Side chains at the interface of a minibinder and a Neisseria CdiI protein

The starting design is a helical minibinder of 71 residues that sets its second and third helices against the target, a CdiI immunity protein domain-containing protein from Neisseria. All structures and outcomes here come from computation, not from experiment.

Target sequence: MKKDFIVYGQEQRDIVAGGISAVAAVLLEGSEESKRSLLFCLDYYLDPYYGCLHPDSDGIFILLQQCFLTEPSSEVRADIMQLLSDYCDCPLDVLRRYLPDVPKEWREDVLRLLAEP

Starting design: GIEAEMRDLEGKLKRLSPGDGRQQWILFRAGRIFEAFRRMVAKGASPAELRKYYRHSRRALRRFREFLAAQ

This is the structural model for those sequences.
Amino acid sequence: MKKDFIVYGQEQRDIVAGGISAVAAVLLEGSEESKRSLLFCLDYYLDPYYGCLHPDSDGIFILLQQCFLTEPSSEVRADIMQLLSDYCDCPLDVLRRYLPDVPKEWREDVLRLLAEP
Amino acid sequence: GIEAEMRDLEGKLKRLSPGDGRQQWILFRAGRIFEAFRRMVAKGASPAELRKYYRHSRRALRRFREFLAAQ
């Protein structure tokens, strides 16, 4: 039995370099595997302590919140939540505004994230 | 303090192998945080700088502790 580990490489780095429109195309229309690979790749570009912070990082955090609200895969939602949780120095206005649309099983986690000082 | 807590957490997490992509990412992120912290200490970062990084990492550190508790 194979275990499904996350793999990413130059393809994902190229998508990130293509900007927020290219990222959005994958996160909204891609396969679960493609979404997970891109989200793992994004981890390098959303942490200001690594010196690779994406110039559109604020827009990407907005996009991630939007994707969280509509994503059907619990695994991809968990990946998105991990990124938002790890790097939540930006305002989470989308999740705050659309809190009633947050899936019930994620409601407490999102509320905790929104309440952090 | 913070340095002892980080070393203790790193030691516990290094003993684990990932069972799936979720765990792979948790352990990968943990390794990056511990390495960055060790580099800051080695370069003589002030207590304020170390606290700032610890605070920046606090939610990830909570996730690591939860992962350990589930083992």

On binder helix 2, Q24 lies against target F5 and I6, W25 settles among target L39, F40 and L83, and F28 meets target F40 and Y44. Binder R22, R29 and R32 form salt bridges with acidic target residues. Helix 3 brings Y53 and H56 to the target loop around Y49, and more arginines to target D86 and E116. This design is the first running best.

1. E3I and G19D are made together. Binder E3, in helix 1, has no lasting target contact, while G19, in a loop, grazes target K3 and F5. Predicted binding is essentially unchanged, and neither replacement is kept. I3 remains out of contact and D19 only brushes target K2 and F5, which may explain the indifference.

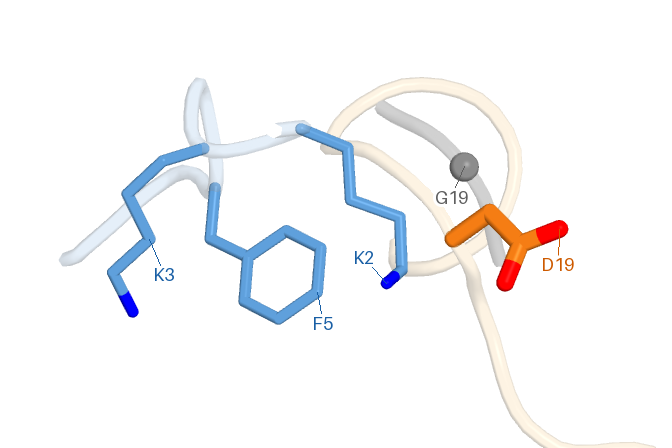
G19D near target K2, K3 and F5, with the old residue gray, the new one orange and the target's residues blue. Each close-up shows one of several predicted models, with close polar atoms joined by dashes; only those that persist from model to model count as bonds in the text.

2. Q24V is paired with H56N. Binder Q24 hydrogen-bonds to the backbone of target I6, and H56 hydrogen-bonds to target D47 while resting on P48 and Y49. The variant comes out behind in the prediction. V24 just reaches target F40, and N56 retains only target Y49. Both hydrogen bonds are gone, and either loss could contribute.

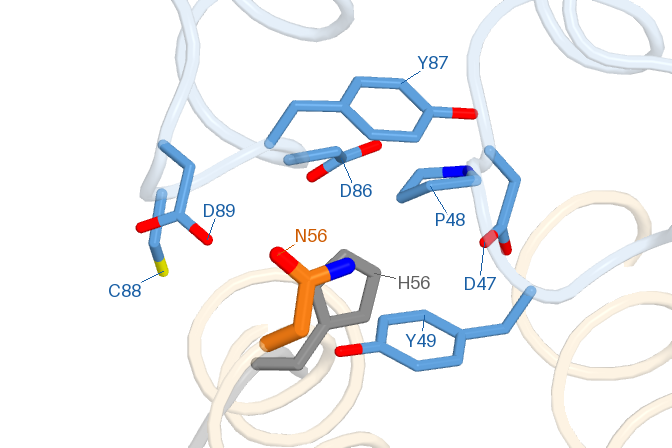
H56N with target D47, P48 and Y49.

3. R29Q comes with A60G. Binder R29 bridges target D47 and D86 and hydrogen-bonds to Y87, while A60, in helix 3, lightly touches target D86. By the model, the variant is far less likely to bind. It cannot be placed reliably, so its contacts are unknown. Losing a positive charge between two acids is a plausible cause, as is glycine loosening the helix.

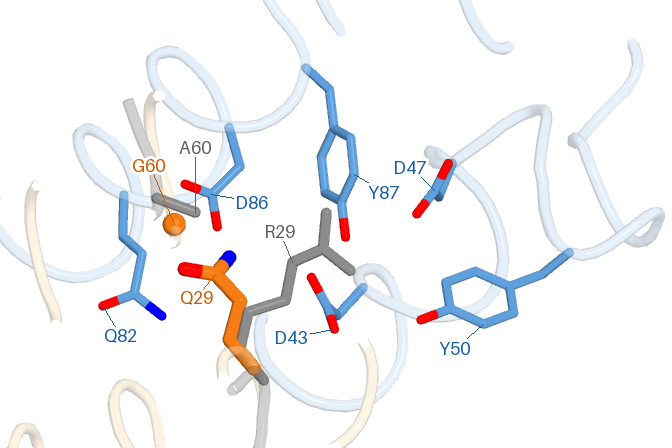
R29Q and A60G near target D47, D86 and Y87, with the variant laid onto the earlier design's pose.

4. P18M and R22A follow. Binder P18, in the loop, leans on target F5, and R22 forms salt bridges with E75 and D79 on a target helix. Predicted affinity is lower. M18 still meets target F5, but A22 has no steady partner. The missing salt bridges seem the likelier cause, although the two replacements are not separated.

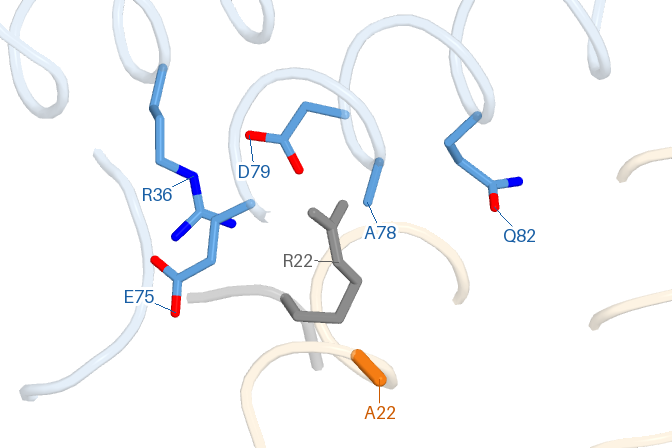
R22A with target R36, E75 and D79.

5. D20N alters a binder loop residue in slight contact with target D4 and F5. Predicted binding is improved, and this variant becomes the running best. N20 touches the same residues just as lightly, while binder G21 gains a further backbone hydrogen bond to target D4. The neutral amide probably relieves repulsion from that acid while keeping aspartate's shape.

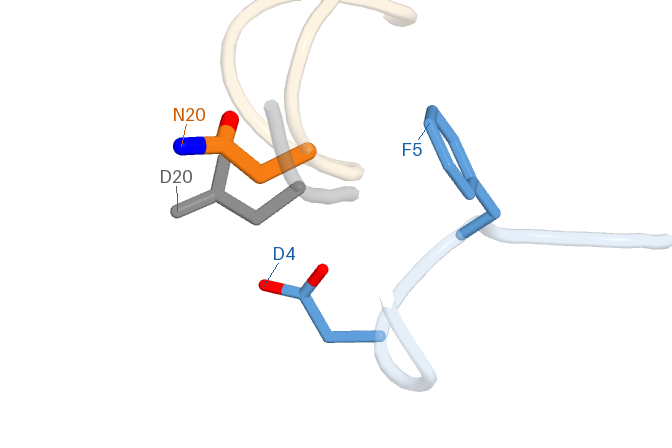
D20N beside target D4 and F5.

6. Q24E is combined with W25R. Binder Q24 lies on target F5 and I6, and W25 spans target L39, F40, D43, D79, Q82 and L83. Predicted binding is reduced. E24 keeps the hydrogen bond to target I6 and R25 occupies part of the tryptophan's site, but binder R22 loses its hold on target E75. This trial alone cannot assign the cost.

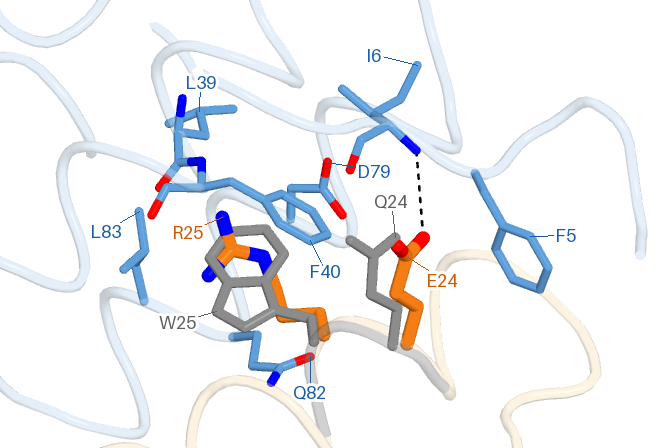
Q24E and W25R among target F5, I6, F40, D79 and Q82.

7. Q24E is now made alone, charging the side chain that hydrogen-bonds to target I6. The variant falls behind the running best in the prediction. That bond and the contact with target F5 survive, but close packing against I6 is lost, as is binder G21's added bond to target D4. A carboxylate may be poorly suited to this partly nonpolar spot near an acid.

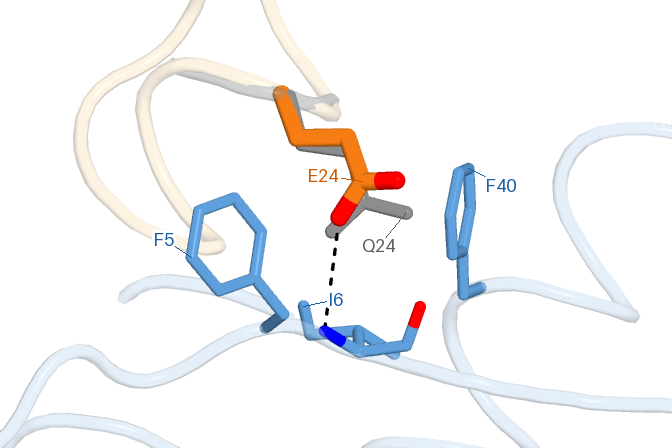
Q24E with target F5, I6 and F40.

8. Q24A puts a methyl group where glutamine meets target F5 and I6. Predicted affinity is lower. A24 still touches F5 but gives up both packing and hydrogen bonding with I6. Together with trial 7, this suggests that the position needs reach as well as a neutral polar tip.

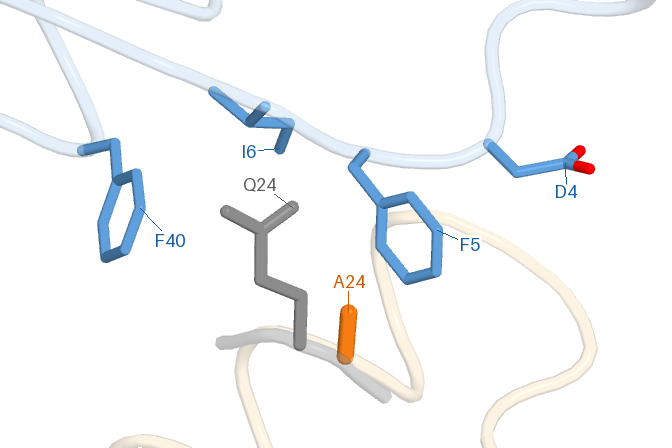
Q24A with target D4, F5 and I6.

9. W25R is tried with Y53F. Binder W25 sits between the target helices bearing F40 and D79, and Y53 rests on target Y49. Predicted binding is about the same, so the running best stands. F53 keeps its contact, while R25 forms a salt bridge with target D79 and hydrogen bonds to Q82 and the L39 backbone. These polar links may make up for the lost ring.

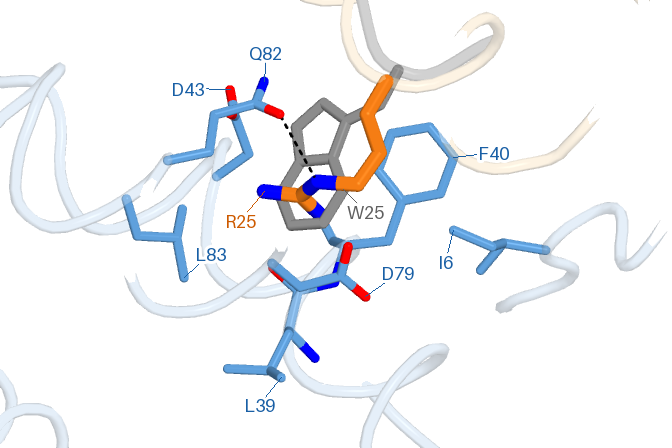
W25R among target L39, F40, D79 and Q82.

10. Q24M accompanies R32W. Binder Q24 hydrogen-bonds to target I6, and R32 holds target D43 by a salt bridge and a bond to its backbone. The variant is less likely to bind, by the model. M24 lies against target F5, I6 and F40, and W32 against target D43, Y44 and Y50, but neither keeps the polar links. Packing alone apparently falls short at one or both sites.

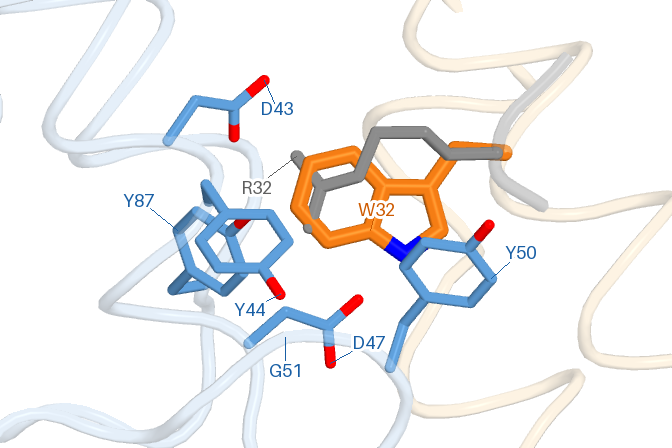
R32W with target D43, Y44 and Y50.

11. R29L and Y53L introduce two leucines. Binder R29 engages target D47 and Y87, and Y53 lies against target Y49. Predicted affinity is far lower. L29 merely touches target D86, and L53 shifts to target Y50. Binder R32 takes over the links to D47 and Y87 without rescuing the design. As in trial 3, losing R29 is a likely cause, though again it is not isolated.

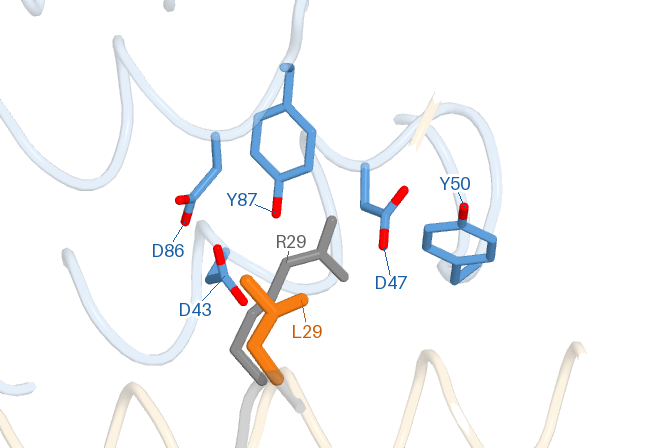
R29L with target D47, D86 and Y87.

12. N20M lengthens the loop residue that skims target D4 and F5. The variant comes out behind in the prediction. M20 presses more closely on both, but binder P18 loses target F5 and binder G21 loses its added bond to target D4. The longer side chain probably disturbs how the loop sits.

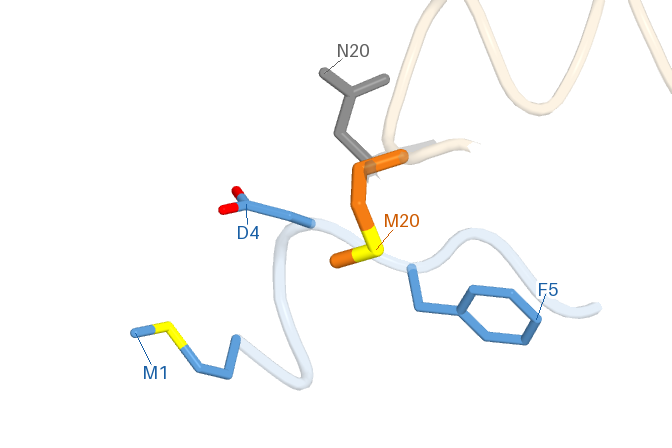
N20M beside target M1, D4 and F5.

13. A36V enlarges a helix 2 residue that contacts target Y50. Predicted affinity is higher, and V36 joins N20 in the running best. The valine itself only grazes target Y49 and Y50, so its own contacts do not explain the gain. A subtle reseating may, since binder F28, R32 and H56 gain packing against target Y44, D43 and Y87, respectively.

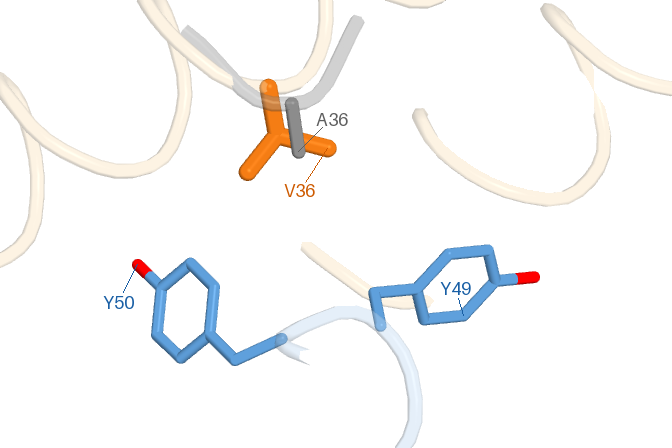
A36V with target Y49 and Y50.

14. R63E reverses the charge of a helix 3 residue that lies along target Q82 and pairs with D86. Predicted binding is greatly reduced. E63 hydrogen-bonds to Q82 but places a negative charge beside D86, and binder R22 also loses target E75. Turning attraction into repulsion is the likely reason.

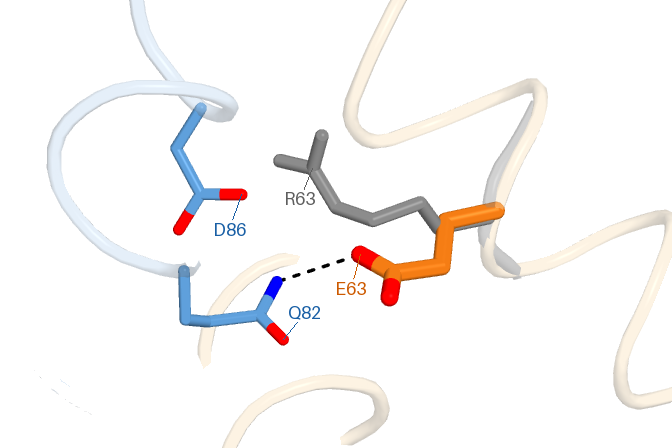
R63E near target Q82 and D86, with the old binder laid onto the new pose.

15. R22D is made with W25R. Binder R22 pairs with target E75 and D79 close to target R36, while W25 covers target F40 and L83 and hydrogen-bonds to D43. By the model, the variant is less likely to bind. D22 pairs with target R36 but sits near the like charge of D79, and R25 bridges to target D43. Since W25R is tolerated in trial 9, the charge reversal is the stronger suspect.

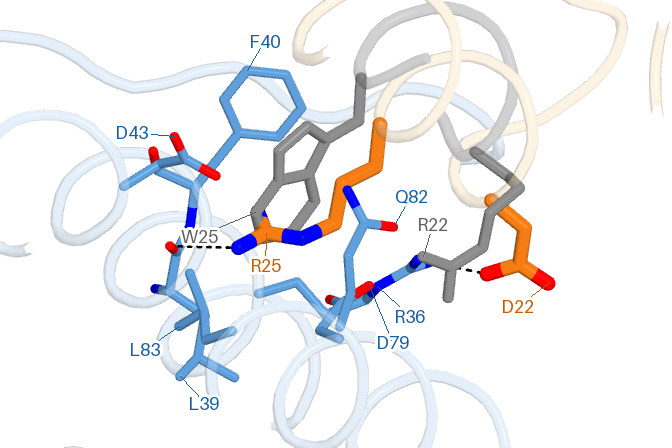
R22D and W25R among target R36, F40, D43 and D79.

16. F28A and R59N shorten two side chains. Binder F28 contacts target F40 and Y44, and R59, in helix 3, bonds to the backbone of target S85 and pairs with E116. The variant comes out ahead in the prediction, and both replacements enter the running best. A28 still meets target F40, and N59 hydrogen-bonds to both the backbone and side chain of target S85. That local fit may help, but neither replacement can be credited alone.

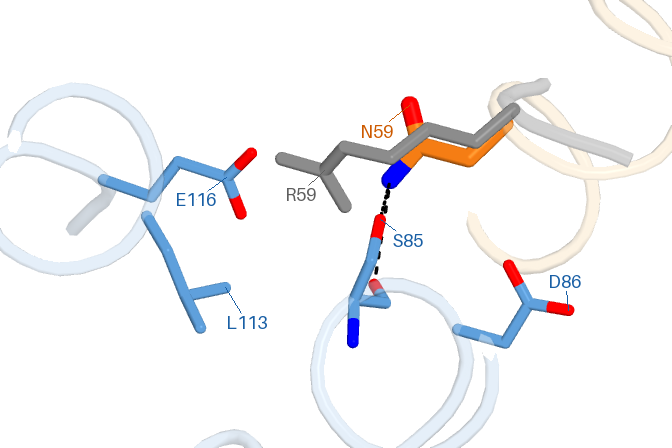
R59N with target S85, D86 and E116.

17. Y53F removes the hydroxyl from the binder ring resting on target Y49. Predicted binding is effectively unchanged, and the running best keeps its tyrosine. F53 makes the same contact, suggesting that the hydroxyl adds little.

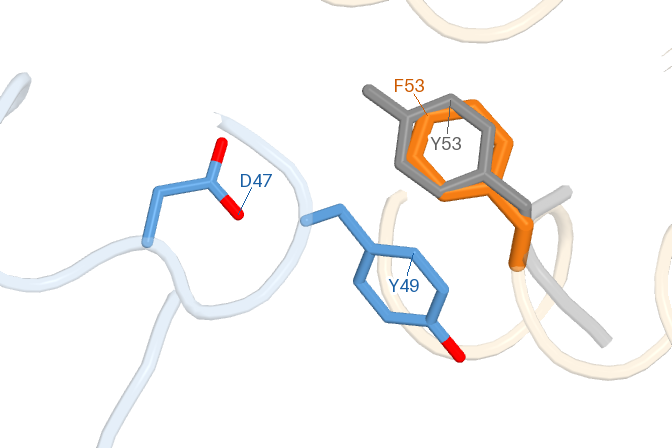
Y53F with target D47 and Y49.

The best design overall is that of trial 16, carrying D20N, F28A, A36V and R59N. Its predicted binding is much improved over the start, and its interface is modelled with confidence.

Final design: GIEAEMRDLEGKLKRLSPGNGRQQWILARAGRIFEVFRRMVAKGASPAELRKYYRHSRNALRRFREFLAAQ

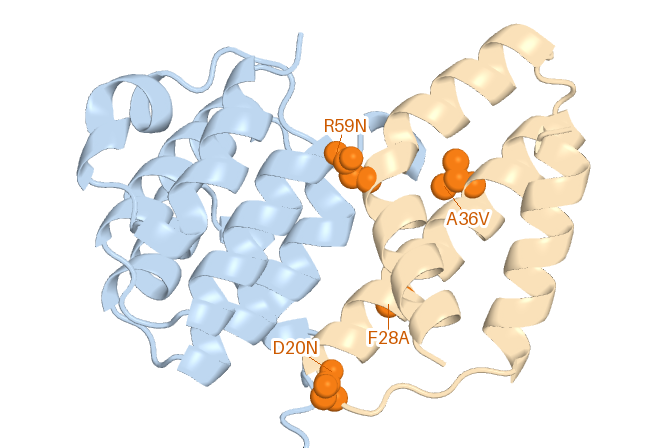
The whole final complex, with the target pale blue, the binder pale orange and the side chains that differ from the start as orange spheres.

The predictions favor a binder that meets this target's acids with arginines: R22 at target E75 and D79, R29 at D47 and D86, R32 at D43, and R63 at D86. The evidence is most direct for R63, as the others change only in paired replacements. Binder position 24 does best with glutamine, which packs and hydrogen-bonds at target I6. Position 25 suits tryptophan, though arginine can be tolerated, and position 53 accepts either tyrosine or phenylalanine against target Y49.

The model also prefers asparagine at binder position 20, valine at 36, and alanine at 28 together with asparagine at 59. It disfavors acids at 20, 24 and 63, and probably at 22, along with methionine at 20 and variants that trade the polar links of positions 24, 29 and 32 for nonpolar contact alone.